# Nanobody swaps against a Fusarium NmrA-like protein

The target is an NmrA-like domain-containing protein from Fusarium, possibly just one domain of it. Its site combines helices, strands and loops, with hydrophobic side chains and exposed backbone.

Target sequence: MKLVIGGSTGYLGAEVVRQALSHPLITSVVALARRETHIPKGIDTQIAQSKFKSLTCSGFKDYPQDVRSEISDADACIWLIAITPARSST

Starting nanobody: QVQLQESGGGLVQAGGSLRLSCAVSGITVSKYVSYWYRQAPGKQRELVAIIILEEFIVYADSAKGRFTISRDNTKNTVYLQMDNLKPEDTAVYYCNAQKLIAFYWGQGTQVTVSS

A model of the two together, with the target as the first chain:
């Protein structure tokens, strides 16, 4: 199973990547963020290198061709970039 | 027309349980990644749980061991079982379904946990 994970450099994104890399059914993980996503701690480096790819993208509406290609053949996309203005004064 | 409708919220004492339901129409929910989020007053909306193609489930640390996400594909419904509830779980709970660029939110259901 191939996953694309958007918002992968946040705390929750890193945890989703870690759980995906540890899962036997997940054979490929593409982390998509504005900056490089590093292999989470607690993951065997050789296993992560065989499953893991980090792509960078500056926007969340128009994707470069390499990003669109990865999305197009993914079994699921997990978007953790749900942007809701959470507060005004807090 | 796609509609996600949460239900099952309410007032419950600490240590109690609630089961949230998200009834989905207009899409086949099993073809989507399903999420539960929550938002407490004055806080950012935070992830609670994800179910991906039934074979892969993720929980936020705050939910692990107490909350269970599940899906009934014959009823096109997503559930969140919440056990051992704490006052800190007080929030509006939202379901969300996403496939590629398509995503849909429910209206939310209030959960209030009294001490």
């Amino acid at each position: 199973m191939k996953l694309v994970i958007g918002g992968s450099t946040g705390y929750l994104g890193a945890e989703v990547v870690r759980q995906a890399l540890s899962h036997p059914l997940i054979t490929s993980v593409v982390a998509l963020a504005r900056r490089e996503t590093h292999i989470p701690k607690g993951i065997d480096t050789q296993i992560a290198q065989s499953k893991f790819k980090s792509l960078t993208c500056s926007g969340f509406k128009d994707y470069p061709q390499d990003v669109r290609s990865e999305i197009s053949d993914a079994d699921a996309c997990i978007w953790l970039i749900a942007i809701t203005p959470a507060r005004s004064s807090t | 027309q796609v509609q996600l409708q949460e239900s099952g919220g309410g007032l419950v004492q600490a240590g109690g349980s609630l089961r949230l339901s998200c009834a989905v129409s207009g899409i086949t929910v099993s073809k989507y990644v399903s999420y539960w989020y929550r938002q407490a007053p004055g806080k950012q909306r935070e992830l609670v749980a994800i179910i991906i193609l039934e074979e892969f489930i993720v929980y936020a640390d705050s939910a692990k061991g107490r909350f269970t996400i599940s899906r009934d594909n014959t009823k096109n419904t997503v559930y969140l079982q919440m056990d051992n509830l704490k006052p800190e779980d007080t929030a509006v709970y939202y379901c969300n379904a996403q496939k590629l660029i398509a995503f849909y939110w429910g209206q939310g259901t209030q959960v209030t946990v009294s001490s």

All structures and binding effects here are computed estimates that only experiments could confirm. Numbering runs sequentially along each chain, without an antibody scheme. Each step swaps nanobody residues in the incumbent, the best design so far.

## Step 1

Q: What would you expect from Ile52Leu and Glu55Asp in CDR2?

A: Expect stronger binding, probably. The pose shifts, and position 52 moves from target Ile78 to Leu3. Glu55 reached target His23 through its backbone, whereas the shorter Asp55 hydrogen-bonds to that histidine and packs against it. Neither swap is isolated, and both enter the incumbent.

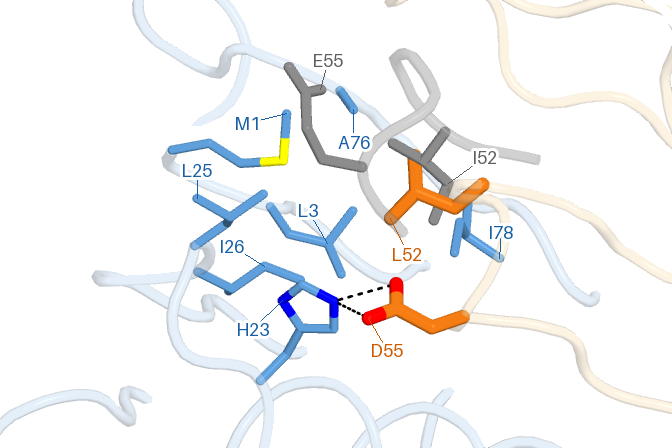
Ile52Leu and Glu55Asp near target Leu3, His23 and Ile78, with old side chains gray, new ones orange and target residues blue. Only one of the repeated predictions is pictured each time, with dashes for its possible hydrogen bonds; the text follows the consensus of the predictions, so the two can differ.

## Step 2

Q: Do Ile57Pro in CDR2 and Gln98His in CDR3 affect binding?

A: Yes, they are predicted to weaken it greatly. No reliable pose emerges. Ile57's backbone hydrogen-bonded to target Gln19, and Gln98 lay against target Cys77 and Trp79. Proline lacks a backbone NH, which may matter, but either swap could be responsible.

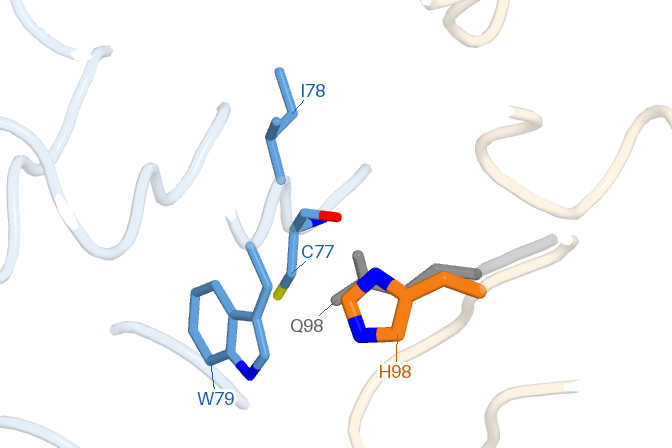
Gln98His beside target Cys77, Ile78 and Trp79.

## Step 3

Q: What's the verdict on Asp55Thr and Phe56Met in CDR2?

A: Unfavorable: weaker predicted binding. Thr55 keeps the hydrogen bond to target His23 but loses the packing. Met56 still meets target Leu3, Val16, Gln19 and Ala20, yet misses His23 and Ile26, suggesting a less well filled pocket.

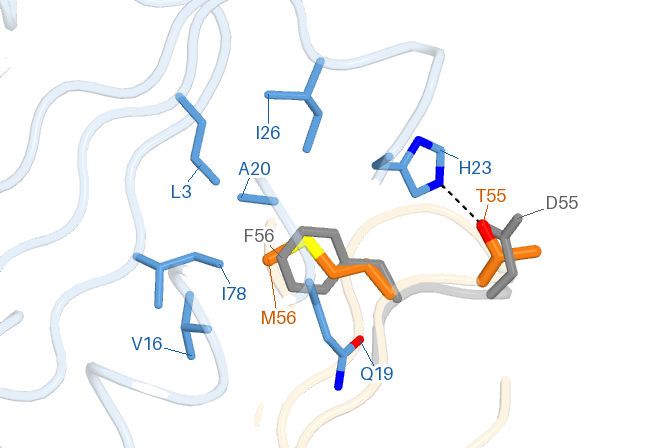
Phe56Met and Asp55Thr near target Leu3, His23 and Ile26.

## Step 4

Q: How should Leu100Lys in CDR3 rank against the incumbent?

A: Above it, in predicted binding. Leucine rested on target Ala74, Ala76 and Cys77. Lysine keeps Cys77 and hydrogen-bonds to the target's Ser72 backbone, so a long chain with a polar tip seems to suit this spot. The swap is carried forward.

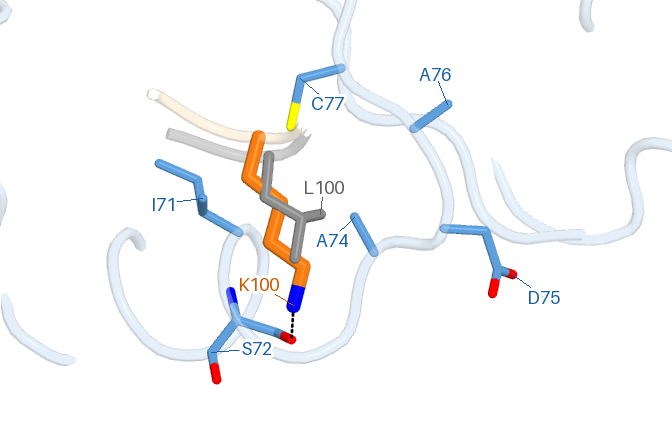
Leu100Lys near target Ser72, Ala74 and Cys77.

## Step 5

Q: Is complex formation favored or disfavored by Asp55Tyr and Val58Arg in CDR2?

A: Strongly disfavored, the model says. It finds no dependable pose. Asp55 sat against target His23, and Val58 against target Glu15 and Val16. Both replacements are much larger, so crowding is plausible.

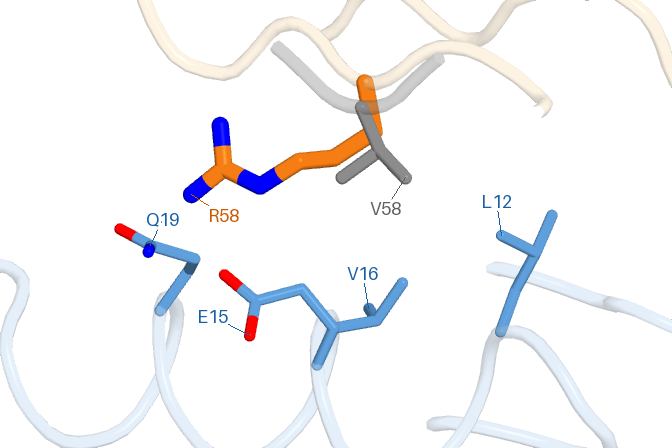
Val58Arg near target Leu12, Glu15 and Val16.

## Step 6

Q: Do Val33Phe in CDR1 and Ala102Phe in CDR3 improve affinity?

A: No, predicted affinity is much poorer. Position 33 moves from target Ile78 to Ala76, and Phe102 loses alanine's faint touch on target Ser88. Binder Tyr35's hydrogen bond to the target's Trp79 backbone also disappears, perhaps because added bulk displaces it.

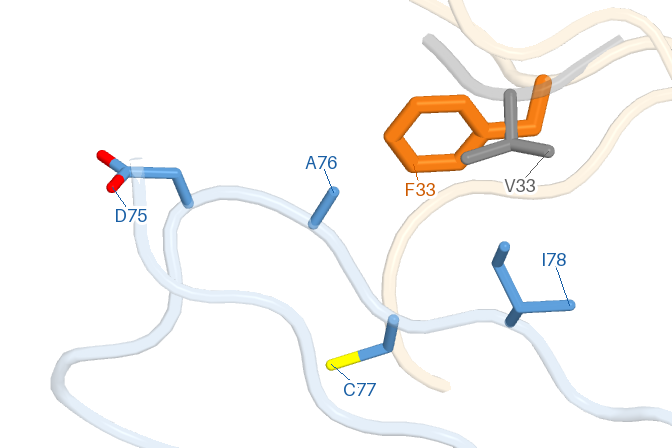
Val33Phe near target Ala76 and Ile78.

## Step 7

Q: What would you expect from Leu53Lys and Val58Glu in CDR2?

A: Expect much weaker binding. Lys53 only grazes target His23, where leucine packed. Glu58 gains a hydrogen bond to target Gln19 but brings negative charge close to target Glu15, a likely source of repulsion.

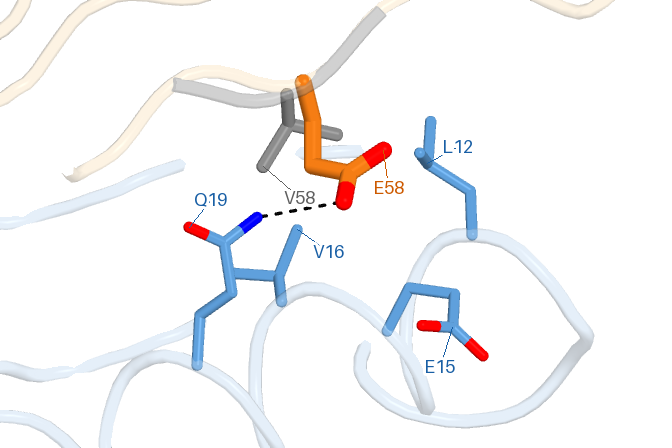
Val58Glu near target Glu15, Val16 and Gln19.

## Step 8

Q: Does Phe56Leu in CDR2 do anything to binding?

A: Yes, it weakens predicted binding. Leucine retains target Gln19, Ala20, His23 and Ile26 but no longer reaches Leu3, Val16 or Ile78. This lone swap suggests that hydrophobicity is not enough, and the pocket also needs the ring's size and shape.

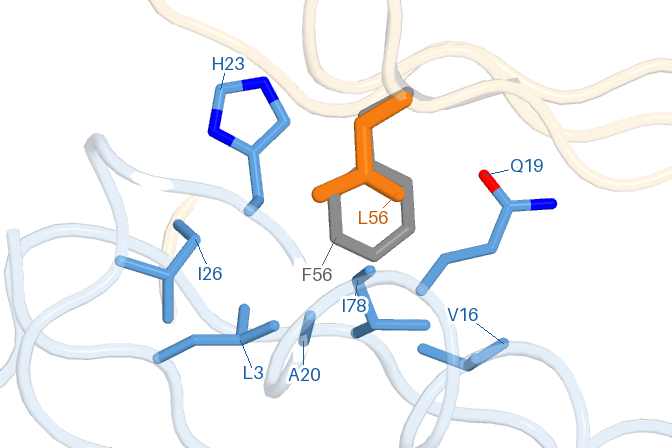
Phe56Leu among target Leu3, Val16, Ala20 and Ile78.

## Step 9

Q: What's the verdict on Val58Thr and Tyr59Trp in CDR2?

A: Unfavorable: far weaker predicted binding. Thr58 trades valine's packing on target Glu15 and Val16 for a hydrogen bond to Gln19. Trp59 loses tyrosine's light touch on target Leu12. Polarity at 58 may be costly, though tryptophan could share the blame.

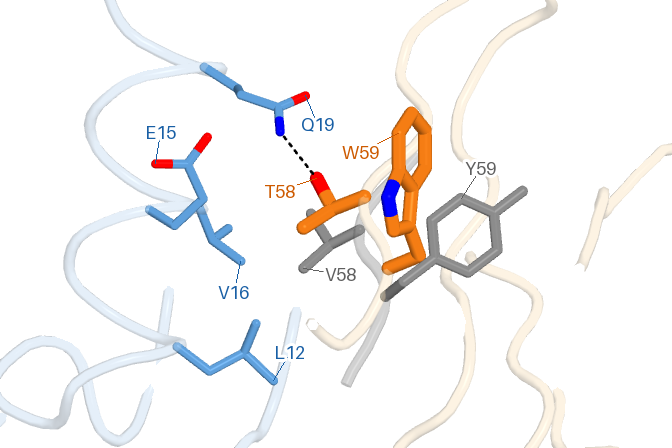
Val58Thr and Tyr59Trp near target Leu12, Val16 and Gln19.

## Step 10

Q: How should Val33Arg in CDR1 with Phe56Trp in CDR2 rank?

A: Far below the incumbent in predicted binding. No convincing pose forms. Both original residues packed on target Ile78. Arginine may bring charge onto that hydrophobic surface, and tryptophan may overfill the pocket.

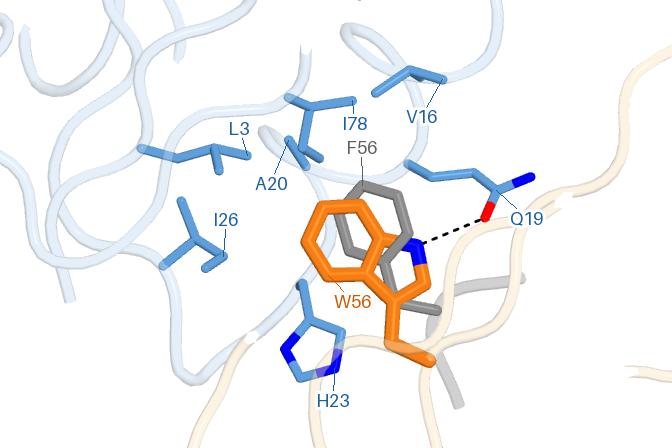
Phe56Trp among target Leu3, His23 and Ile78.

## Step 11

Q: Is complex formation favored or disfavored by Tyr59Phe in CDR2?

A: Neither; the prediction hardly moves. Both rings merely brush target Leu12, so the hydroxyl appears dispensable. The incumbent keeps tyrosine.

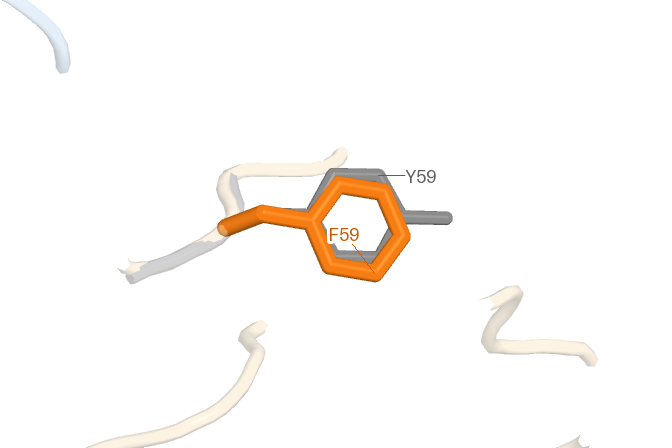
Tyr59Phe, with no target residue near enough to draw.

## Step 12

Q: Do Tyr35Arg in CDR1 and Leu53Arg in CDR2 improve affinity?

A: No, predicted affinity is about equal. Arg35 preserves tyrosine's hydrogen bond to the target's Trp79 backbone, and Arg53 packs on target His23 as leucine did. Each seems to do its predecessor's job, and neither is adopted.

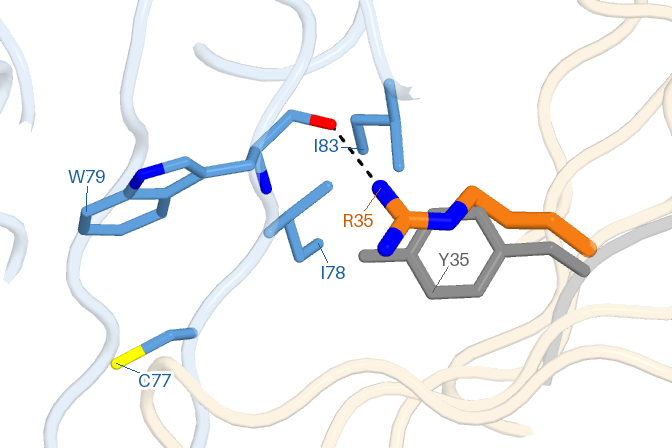
Tyr35Arg near target Ile78 and Trp79.

## Step 13

Q: What would you expect from Ile101Val in CDR3?

A: Expect roughly unchanged binding. The shorter valine gives up packing on target Trp79 and only skims Ile71, so isoleucine's contact apparently contributes little. The incumbent stands.

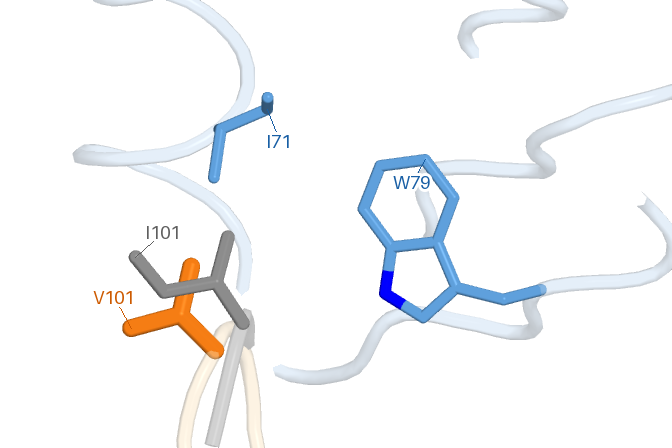
Ile101Val near target Ile71 and Trp79.

## Step 14

Q: Do Val33Met and Tyr35Phe in CDR1 affect binding?

A: Yes, they sharply weaken predicted binding. Met33 keeps target Ile78 and adds Ala76. Phe35 also packs on Ile78 but, lacking a hydroxyl, cannot bond to the target's Trp79 backbone. Binder Tyr37 takes up that role, while binder Leu53 and Asp55 lose packing and a hydrogen bond, respectively, with target His23. The disturbance seems to spread across the interface.

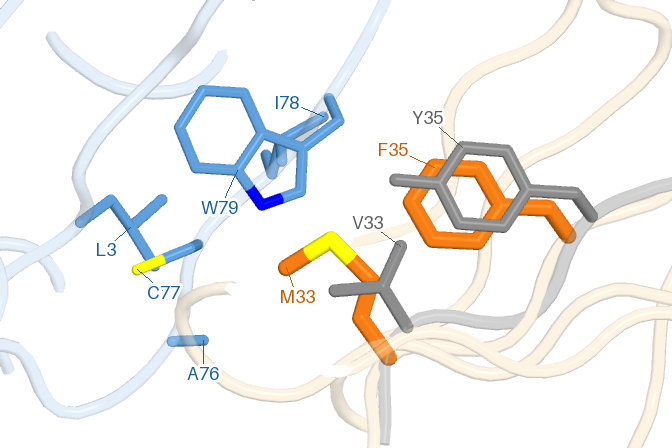
Val33Met and Tyr35Phe near target Ala76, Ile78 and Trp79.

## Step 15

Q: What's the verdict on Val29Ser in CDR1 and Ile101Leu in CDR3?

A: Favorable: stronger predicted binding. Position 29 makes no lasting contact either way. Leu101 keeps target Trp79 and adds Tyr63 and Ile71, perhaps because its branch sits farther from the backbone. That is a plausible explanation, but an indirect effect of serine remains possible. Both swaps join the incumbent.

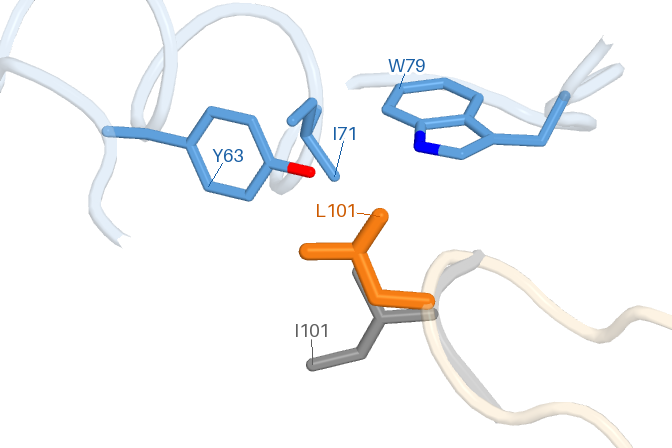
Ile101Leu among target Tyr63, Ile71 and Trp79.

## Step 16

Q: How should Phe56Glu with Tyr59Gln in CDR2 rank?

A: Far below the incumbent in predicted binding. The model cannot settle on a pose. Tyr59 scarcely met target Leu12, so suspicion falls on putting a charge into Phe56's largely hydrophobic pocket, although the pairing prevents certainty.

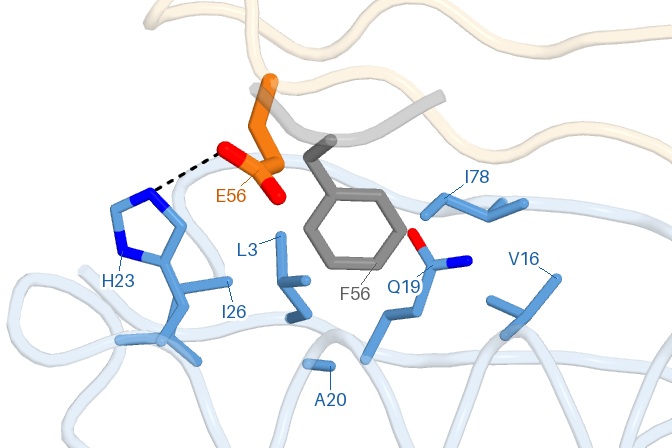
Phe56Glu among target Leu3, Val16 and Ile26.

## Step 17

Q: Is complex formation favored or disfavored by Tyr35Met in CDR1 and Phe56Gln in CDR2?

A: Heavily disfavored, by prediction. No trustworthy pose appears. Methionine cannot donate tyrosine's hydrogen bond to the target's Trp79 backbone, and polar glutamine is probably a poor substitute for the ring in the pocket.

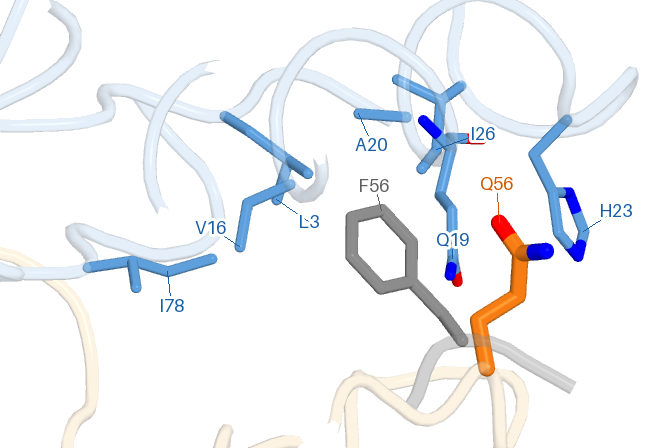
Phe56Gln among target Leu3, Ala20 and Ile78.

## What this target wants

The best design comes from step 15 and carries Val29Ser, Ile52Leu, Glu55Asp, Leu100Lys and Ile101Leu. It is predicted to bind far better than the start, with a confidently modelled interface.

Final nanobody: QVQLQESGGGLVQAGGSLRLSCAVSGITSSKYVSYWYRQAPGKQRELVAIILLEDFIVYADSAKGRFTISRDNTKNTVYLQMDNLKPEDTAVYYCNAQKKLAFYWGQGTQVTVSS

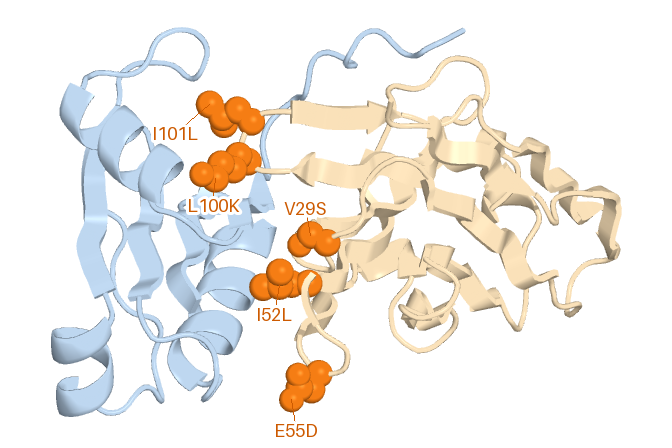
The final complex, with the target pale blue, the binder pale orange and side chains changed from the start as orange spheres.

The predictions favor a CDR2 built around Phe56, filling the pocket lined by target Leu3, Val16, Ala20, Ile26 and Ile78. Nearby, they favor Leu52 on target Leu3, Asp55 bonding to target His23, and a small hydrophobic Val58 against the target's helix.

In CDR1, they favor compact Val33 on target Ile78 and a hydrogen-bond donor at 35, tyrosine or arginine, for the target's Trp79 backbone. In CDR3, they favor Lys100 reaching the target's Ser72 backbone and Leu101 among target Tyr63, Ile71 and Trp79, with Gln98 retained.

They argue against replacing Phe56, enlarging 33, removing the donor at 35, putting proline at 57, or making 58 polar or charged. Most of these cautions rest on paired swaps, and only Phe56Leu shows its predicted cost alone.